Scientist: How does an antibody grip a site that mixes greasy helix surfaces, charged side chains and exposed loop backbone? The target is an RNA polymerase sigma factor 70 region 4 type 2 domain-containing protein from Thermomonosporaceae.

The target sequence is: MGKNTGSFAPGLPGERMRPAVVARAFQTLPSVHREILTETVFRERSVNEAAASLGVPVDVVKVRVYHALRALSTALDAPRPTA

The starting antibody Fv is: VH: EVQLVESGGGLVQPGGSLRLSCAASGFISSNVFANWVRQAPGKGLEWVGEIFNFRDILTTHYAESVKGRFTISRDDSKNSLYLQMNSLKTEDTAVYYCARVNFSLSGGILEIKIYWPWGQGTTVTVSS VL: DIVMTQTPLSLSVTPGQPASISCKSSQSLLDSDGKTYLNWVLQKPGQSPQRLIYEVSNRSSGVPDRFSGSGSGTDFTLKISRVEAEDVGVYYCMQDQRLYTFGQGTKLEIK

Predicted structure:
């Protein structure tokens, strides 16, 4: 889901997220999401390689990547913590 | 600043076709997560379909009300997504919105650009 | 398909008073990742829809703390502790656990 809330001081639409911001959002994710993103994004493993590494069918990898990236984009749309 | 622009709406007779566009400025990527949503006059929001493309994964899904008639496609060189609407019915009359997230993956670094919220929409009118 | 049912479909509230909107899903929105994918979206008059709440209770950026979400499983509630004139519009619950599905919307008006 997108990040702009309209009249409530919307998020920054179109802004490129820096790696540090992505890394912080990543740490808020459930372990299953962190695991699949580690394999497919950060280690750049193919779907077949990730399936072998995790001991799951290829179709499970595809579904997990889908949900993990949705969760990450949602976490990036969340309000930033204030100090 | 950076915007989503929906376009391609118009007046069409039942049984006709239209192609809607969802263009994003700036950051170009073949990796995309996007949704089309519509709102009939005086009615609520209805999800239409989605496309998810990430590396060697490509999936599309559609609402039952449009399945078989609507197709989402992309043109990465134009940073654009399309909604091809065939066999249009009067109940397809609505304002159509898109929302999208582009991803860039290079050397294990993931960059994300979010084109949200929904753009201004493009109006499709299906009537005799 | 997951069906989302909102009640009431319309509210008329005196400024400063609380408001509450209920949303029920036809199946649990709790996913295998332990998250519950229930959102609240506001469409102000003449504007595009915008998200207020994600994952049941998390406010999106810039959303005042008078908005709160709660619930679990299939039953969810959006509360506005003190309604203000700027809160008018149509409120939708929406699930994004499996694709997208919106509730019918609840129109909030000021008395």
């Amino acid at each position: 889901m997108g990040k702009n809330t309209g009249s409530f001081a919307p998020g920054l639409p179109g802004e490129r997220m820096r790696p540090a911001v992505v890394a912080r959002a990543f740490q808020t994710l459930p372990s299953v999401h962190r695991e699949i993103l580690t394999e497919t994004v950060f280690r750049e493993r193919s779907v077949n390689e990730a399936a072998a590494s995790l001991g799951v069918p290829v179709d499970v990898v595809k579904v997990r990547v889908y949900h993990a990236l949705r969760a990450l984009s949602t976490a990036l749309d969340a309000p930033r913590p204030t100090a | 600043e950076v915007q989503l622009v929906e376009s391609g709406g118009g007046l069409v007779q039942p049984g006709g076709s239209l192609r809607l566009s969802c263009a994003a400025s700036g950051f170009i990527s073949s990796n995309v997560f996007a949704n089309w949503v519509r709102q009939a006059p005086g009615k609520g929001l209805e999800w239409v379909g989605e496309i998810f493309n990430f590396r060697d994964i490509l999936t599309t899904h559609y609402a039952e009300s449009v399945k078989g008639r609507f197709t989402i496609s992309r043109d990465d060189s134009k940073n654009s997504l399309y909604l091809q609407m065939n066999s249009l019915k009067t109940e397809d009359t609505a304002v159509y919105y898109c929302a999208r997230v582009n991803f860039s993956l290079s050397g294990g670094i993931l960059e994300i650009k979010i084109y949200w919220p929904w753009g201004q929409g493009t109006t499709v009118t299906v009537s005799s | 398909d997951i069906v989302m049912t909102q009640t009431p479909l319309s509210l008329s509230v005196t400024p400063g008073q609380p408001a509450s909107i209920s949303c029920k899903s036809s199946q649990s929105l709790l996913d295998s990742d332990g998250k519950t994918y229930l959102n609240w979206v506001l469409q102000k008059p003449g504007q595009s829809p915008q998200r207020l709440i994600y994952e049941v209770s998390n406010r999106s950026s810039g959303v005042p703390d008078r908005f709160s979400g709660s619930g679990s499983g299939t039953d969810f509630t959006l509360k506005i502790s003190r309604v203000e004139a700027e809160d008018v519009g149509v409120y939708y619950c929406m699930q994004d656990q499996r694709l997208y599905t919106f509730g019918q919307g609840t129109k909030l008006e000021i008395k």

Colleague: It needs nonpolar surface to cover the greasy patches, and partners for any polar groups it shields from water. All structures and binding effects here are model predictions, and experiments might disagree. Numbering is sequential along each chain. Antibody residues carry VH or VL, and the rest are the target's.

Scientist: Each step is compared with the reference, the best design so far. What does the framework substitution VL Y54L do?

Colleague: It is predicted to diminish binding, so the start remains the reference. The tyrosine rests against target T74 and A78. The variant has no reliable pose, so I can only suggest that leucine lacks the reach or polarity this spot needs.

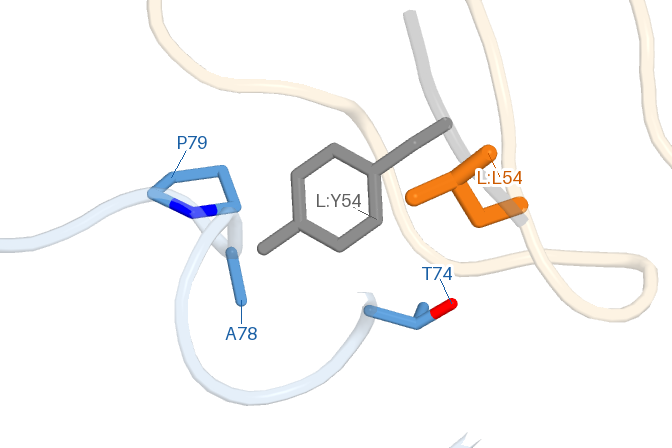
VL Y54L is shown near target T74, A78 and P79, with the old side chain gray, the new one orange and target residues blue. These views use one predicted model apiece and draw its polar contacts as dashes; the description keeps to bonds found in a majority of the models.

Scientist: What about VH I112V, in CDR-H3?

Colleague: The modelled interaction gets much stronger, and this becomes the reference. Both residues form a backbone hydrogen bond with M17 and touch M17 and L76, but valine contacts V22 in place of L72. Elsewhere, VL S60 gains a hydrogen bond to D77, while VH E50 loses its salt bridge with R70. Being one carbon smaller, valine may settle more easily into this hydrophobic patch.

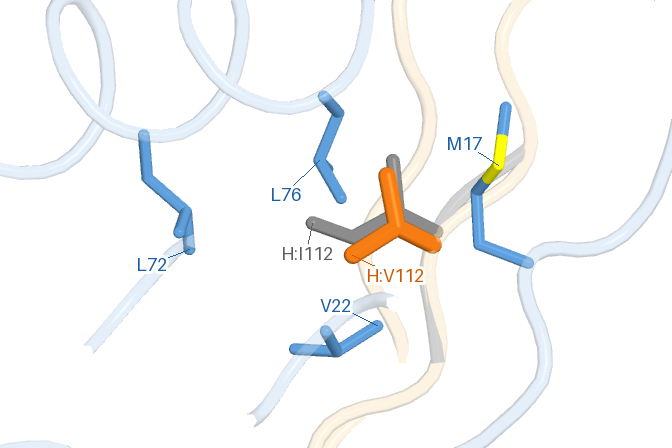
VH I112V is shown with target M17, V22, L72 and L76.

Scientist: How does VH F33P, in CDR-H1, fare?

Colleague: It is computed to be highly unfavorable and is dropped. Phenylalanine lies against Y66 and R70, whereas the proline variant cannot be placed with confidence. Proline removes the aromatic ring and constrains the backbone, and either could be responsible.

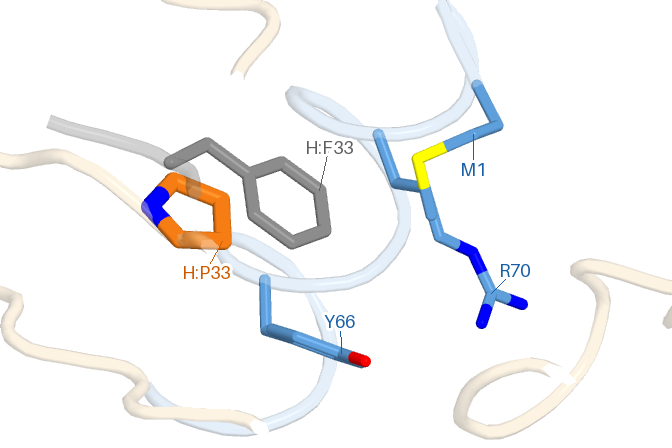
VH F33P is laid onto the earlier design's pose, beside target Y66 and R70.

Scientist: And VH F33H at the same position?

Colleague: Against this reference, the modelled interaction gets much weaker, so phenylalanine stays. Histidine keeps the contact with R70 but gives up Y66. VH I114 also loses its backbone hydrogen bond with G14, and VL Y54 leaves A78. The smaller, more polar ring may leave Y66 too poorly covered in this design.

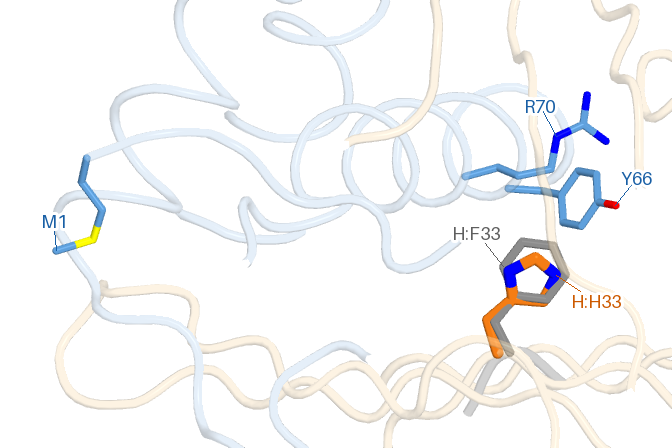
VH F33H appears with target Y66 and R70.

Scientist: Back in CDR-H3, what happens with VH Y115L?

Colleague: This substitution is computed to be unfavorable and is not kept. Tyrosine only grazes G14, while leucine sits against it, and VH E111 gains contact with R16. Those added contacts don't explain the decline.

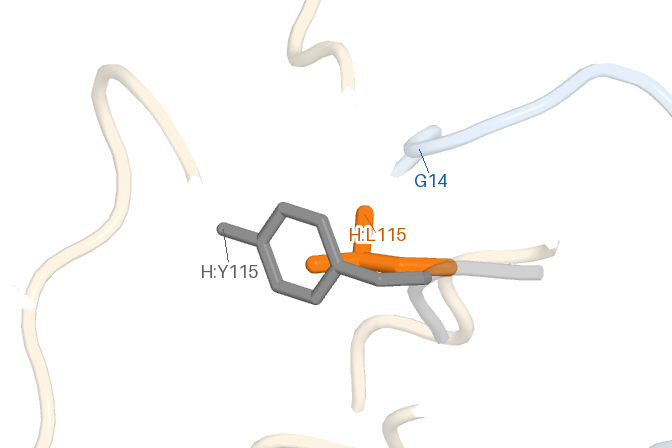
VH Y115L is drawn beside target G14.

Scientist: What does VH Y115M give?

Colleague: It is also predicted to diminish binding, so tyrosine remains. Methionine finds no stable contact, and the pose moves. VH E111 gains contact with R16, but VH G107 loses its hydrogen bond to E44, and VL L42 and VL K44 leave F8. Since both replacements fare worse, the tyrosine may help support the antibody's own loop.

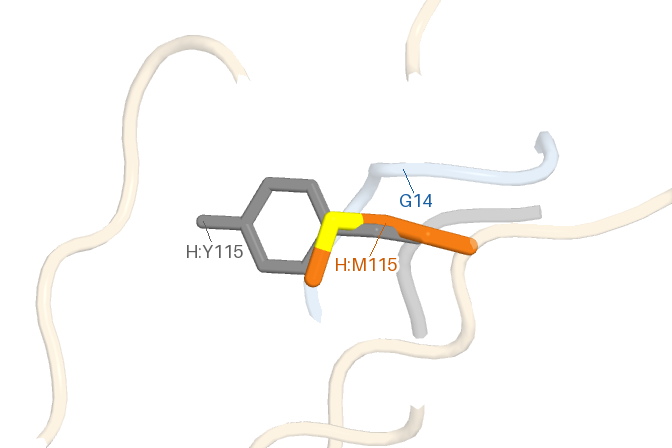
VH Y115M is drawn beside target G14.

Scientist: What about VL K35R, in CDR-L1?

Colleague: Predicted binding is essentially unchanged, and the reference keeps lysine. Either side chain lies against P30. Both are long and positively charged, and arginine's extra hydrogen-bonding capacity apparently finds no use here.

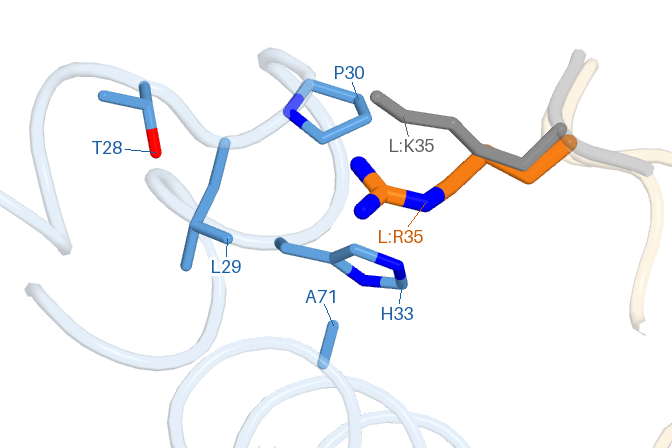
VL K35R is shown near target T28, L29, P30 and H33.

Scientist: How does VH G107I, in CDR-H3, turn out?

Colleague: It is predicted to diminish binding sharply and is set aside. The glycine backbone hydrogen-bonds to E44, and the variant has no trustworthy pose. Isoleucine is hydrophobic and branches right beside the backbone, which may suit neither the loop's shape nor its polar surroundings.

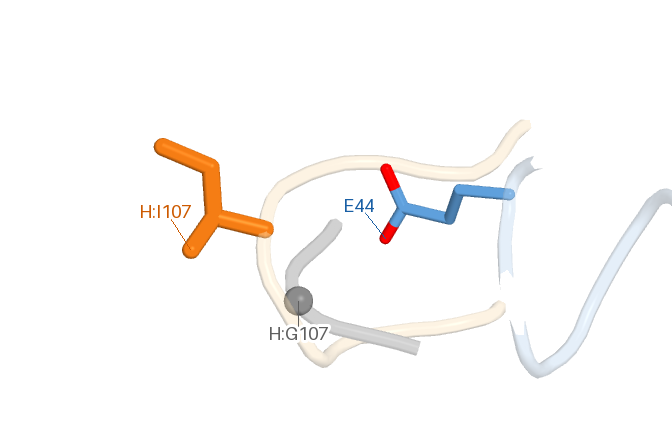
VH G107I is laid onto the earlier design's pose, beside target E44.

Scientist: VH F52Y adds a hydroxyl in CDR-H2. What follows?

Colleague: The modelled interaction gets far weaker, so phenylalanine is retained. Its ring nestles against V65, Y66 and L69. Tyrosine instead touches K62 and hydrogen-bonds to its backbone, in a shifted pose. VH F33 and VH F54 pick up contacts, but VH F27 leaves R16, VH F33 leaves R70, and VH E50 loses its hydrogen bond to Y66. Burying an unpaired hydroxyl is costly, and satisfying it may pull the ring off its hydrophobic seat.

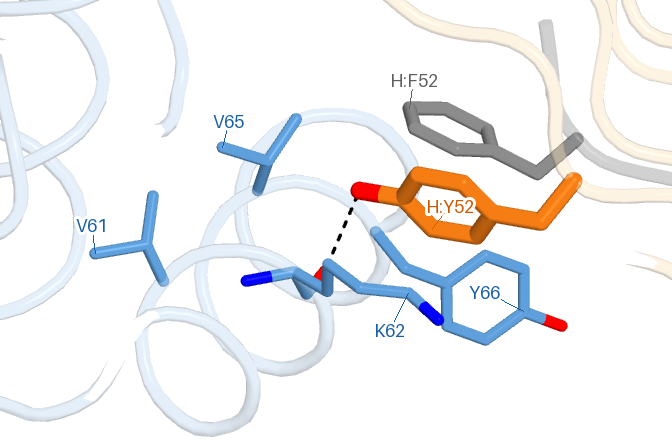
VH F52Y is shown with the old binder laid onto the new pose, near target K62, V65 and Y66.

Scientist: What does VH I114V do in CDR-H3?

Colleague: It is computed to be strongly unfavorable, and isoleucine stays. Valine still touches M17 and L76, but the backbone hydrogen bond with G14 disappears and the pose changes. VH D56 gains contact with S46, while VH G107 loses its bond to E44. Isoleucine's extra carbon may hold the loop in register, so the same trimming can have opposite effects two residues apart.

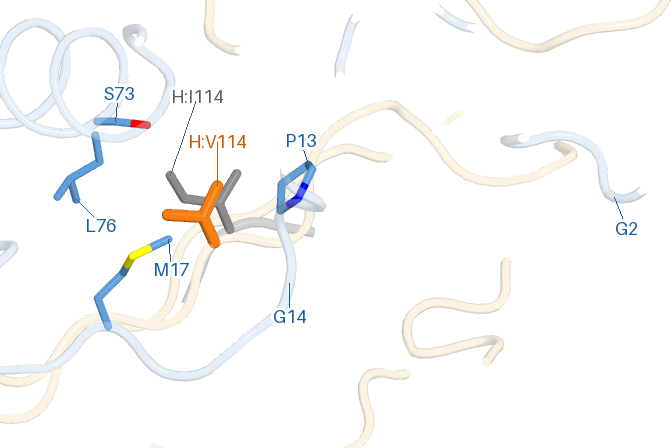
VH I114V appears with target G14, M17, S73 and L76.

Scientist: Returning to the framework, what about VL Y54N?

Colleague: The modelled interaction holds about level, and the reference stands. Asparagine trades tyrosine's contacts with T74 and A78 for a hydrogen bond to D77, a possible compensation that leucine's side chain cannot offer. VH I114 loses its bond with G14 here too, so that loss alone need not be costly.

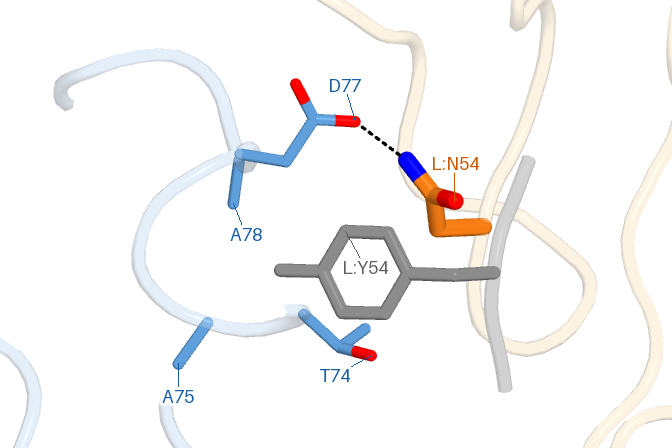
VL Y54N is shown with target T74, A75, D77 and A78.

Scientist: And VH G107E?

Colleague: It is computed to be roughly neutral and is not carried forward. Glutamate preserves the backbone hydrogen bond to E44. VH I114 gains a backbone bond with E15, while VH K113 loses its bond to G14. So this position can accept a side chain, and isoleucine's trouble more likely lies in its branching or greasiness.

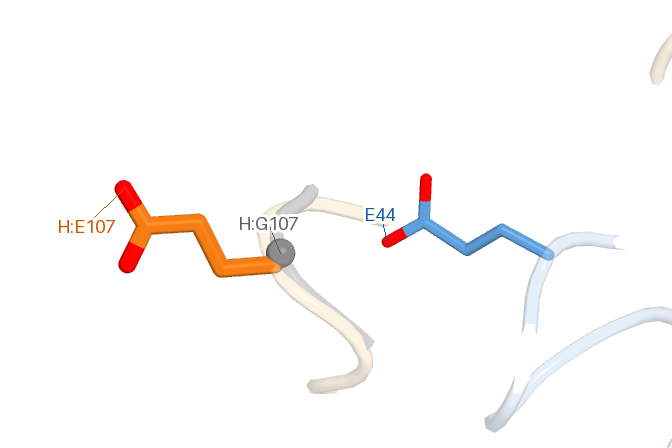
VH G107E is drawn beside target E44.

Scientist: What happens next door with VH G108R?

Colleague: That is predicted to diminish binding greatly, so glycine stays. Its backbone hydrogen bond to E44 gives way to an arginine that merely brushes F42 and E44. The pose moves, VH L105 leaves E44, and VL L42 and VL K44 leave F8. Despite the opposite charges, no salt bridge to E44 appears, perhaps because the loop needs glycine's small size or flexibility.

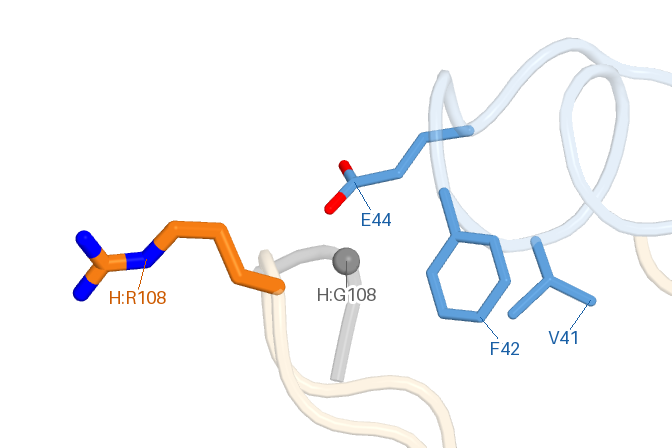
VH G108R appears with target V41, F42 and E44.

Scientist: How about VH T59I, in CDR-H2?

Colleague: It is predicted to boost binding and joins VH I112V in the reference. Threonine hardly reaches Y66, whereas isoleucine rests against it, and VH H61 now does too. Replacing a hydroxyl with a larger hydrocarbon group plausibly gives that ring a better surface to lie on.

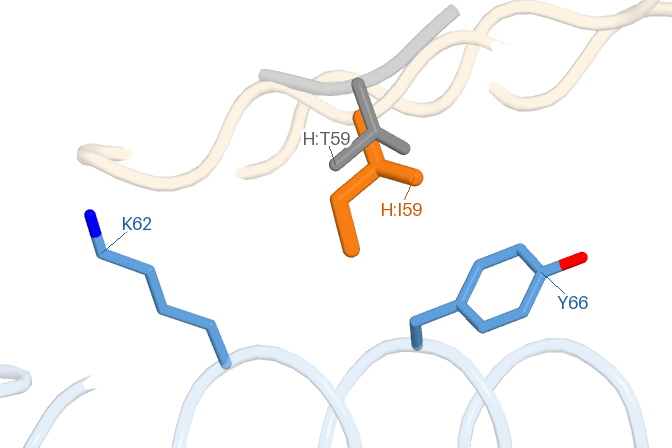
VH T59I is shown with target K62 and Y66.

Scientist: What does VH F33H do on this reference?

Colleague: The modelled interaction gets stronger, and the substitution is kept. Histidine again retains R70 and gives up Y66, but this time VL Y100 gains contact with R70. The only sequence difference from the earlier histidine variant is VH T59I. With VH I59 and VH H61 covering Y66, the phenylalanine may no longer be needed for that job.

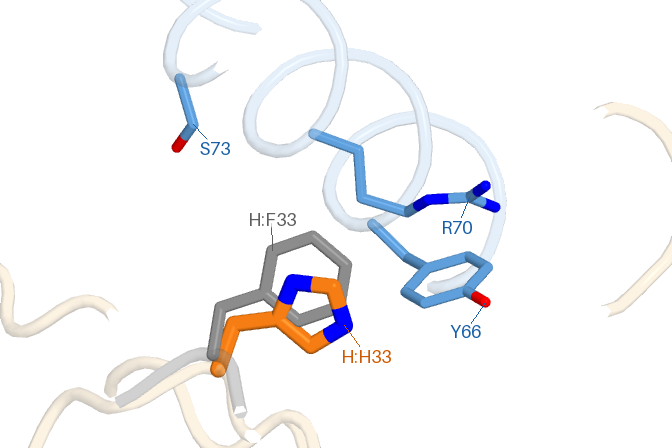
VH F33H appears with target Y66, R70 and S73.

Scientist: Which design comes out best overall?

Colleague: The one combining VH I112V, VH T59I and VH F33H. Its predicted binding is far stronger than the start's, and its interface is modelled with confidence.

Its sequence is: VH: EVQLVESGGGLVQPGGSLRLSCAASGFISSNVHANWVRQAPGKGLEWVGEIFNFRDILITHYAESVKGRFTISRDDSKNSLYLQMNSLKTEDTAVYYCARVNFSLSGGILEVKIYWPWGQGTTVTVSS VL: DIVMTQTPLSLSVTPGQPASISCKSSQSLLDSDGKTYLNWVLQKPGQSPQRLIYEVSNRSSGVPDRFSGSGSGTDFTLKISRVEAEDVGVYYCMQDQRLYTFGQGTKLEIK

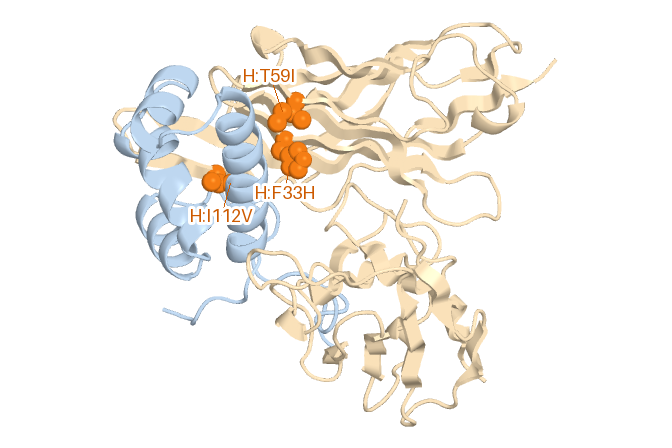
The whole final complex is shown with the target pale blue, the binder pale orange and the side chains that differ from the start as orange spheres.

Scientist: So what does this target want from a binder?

Colleague: The predictions favor nonpolar cover on the helix bearing V65, Y66 and L69, supplied by VH F52, VH F54, VH I57, VH I59 and VH F103. Polar partners surround it: VH E50 hydrogen-bonds to Y66, and VL D96 and VL Y100 to R70. Histidine at VH position 33 is favored with VH I59 present, and phenylalanine with VH T59.

In CDR-H3, they favor closely sized hydrophobic residues, namely VH V112, whose backbone pairs with M17, and the larger VH I114. They also favor the backbones of VH G107 and VH G108 bonding to E44, though the former tolerates glutamate. Near D77, VL position 54 suits tyrosine or asparagine, both capable of hydrogen bonding, and beside P30, VL position 35 takes lysine or arginine.

They argue against proline at VH 33, a ring hydroxyl at VH 52, isoleucine at VH 107, arginine at VH 108, valine at VH 114 and leucine at VL 54. They also favor keeping VH Y115 over leucine or methionine, even though it scarcely meets the target.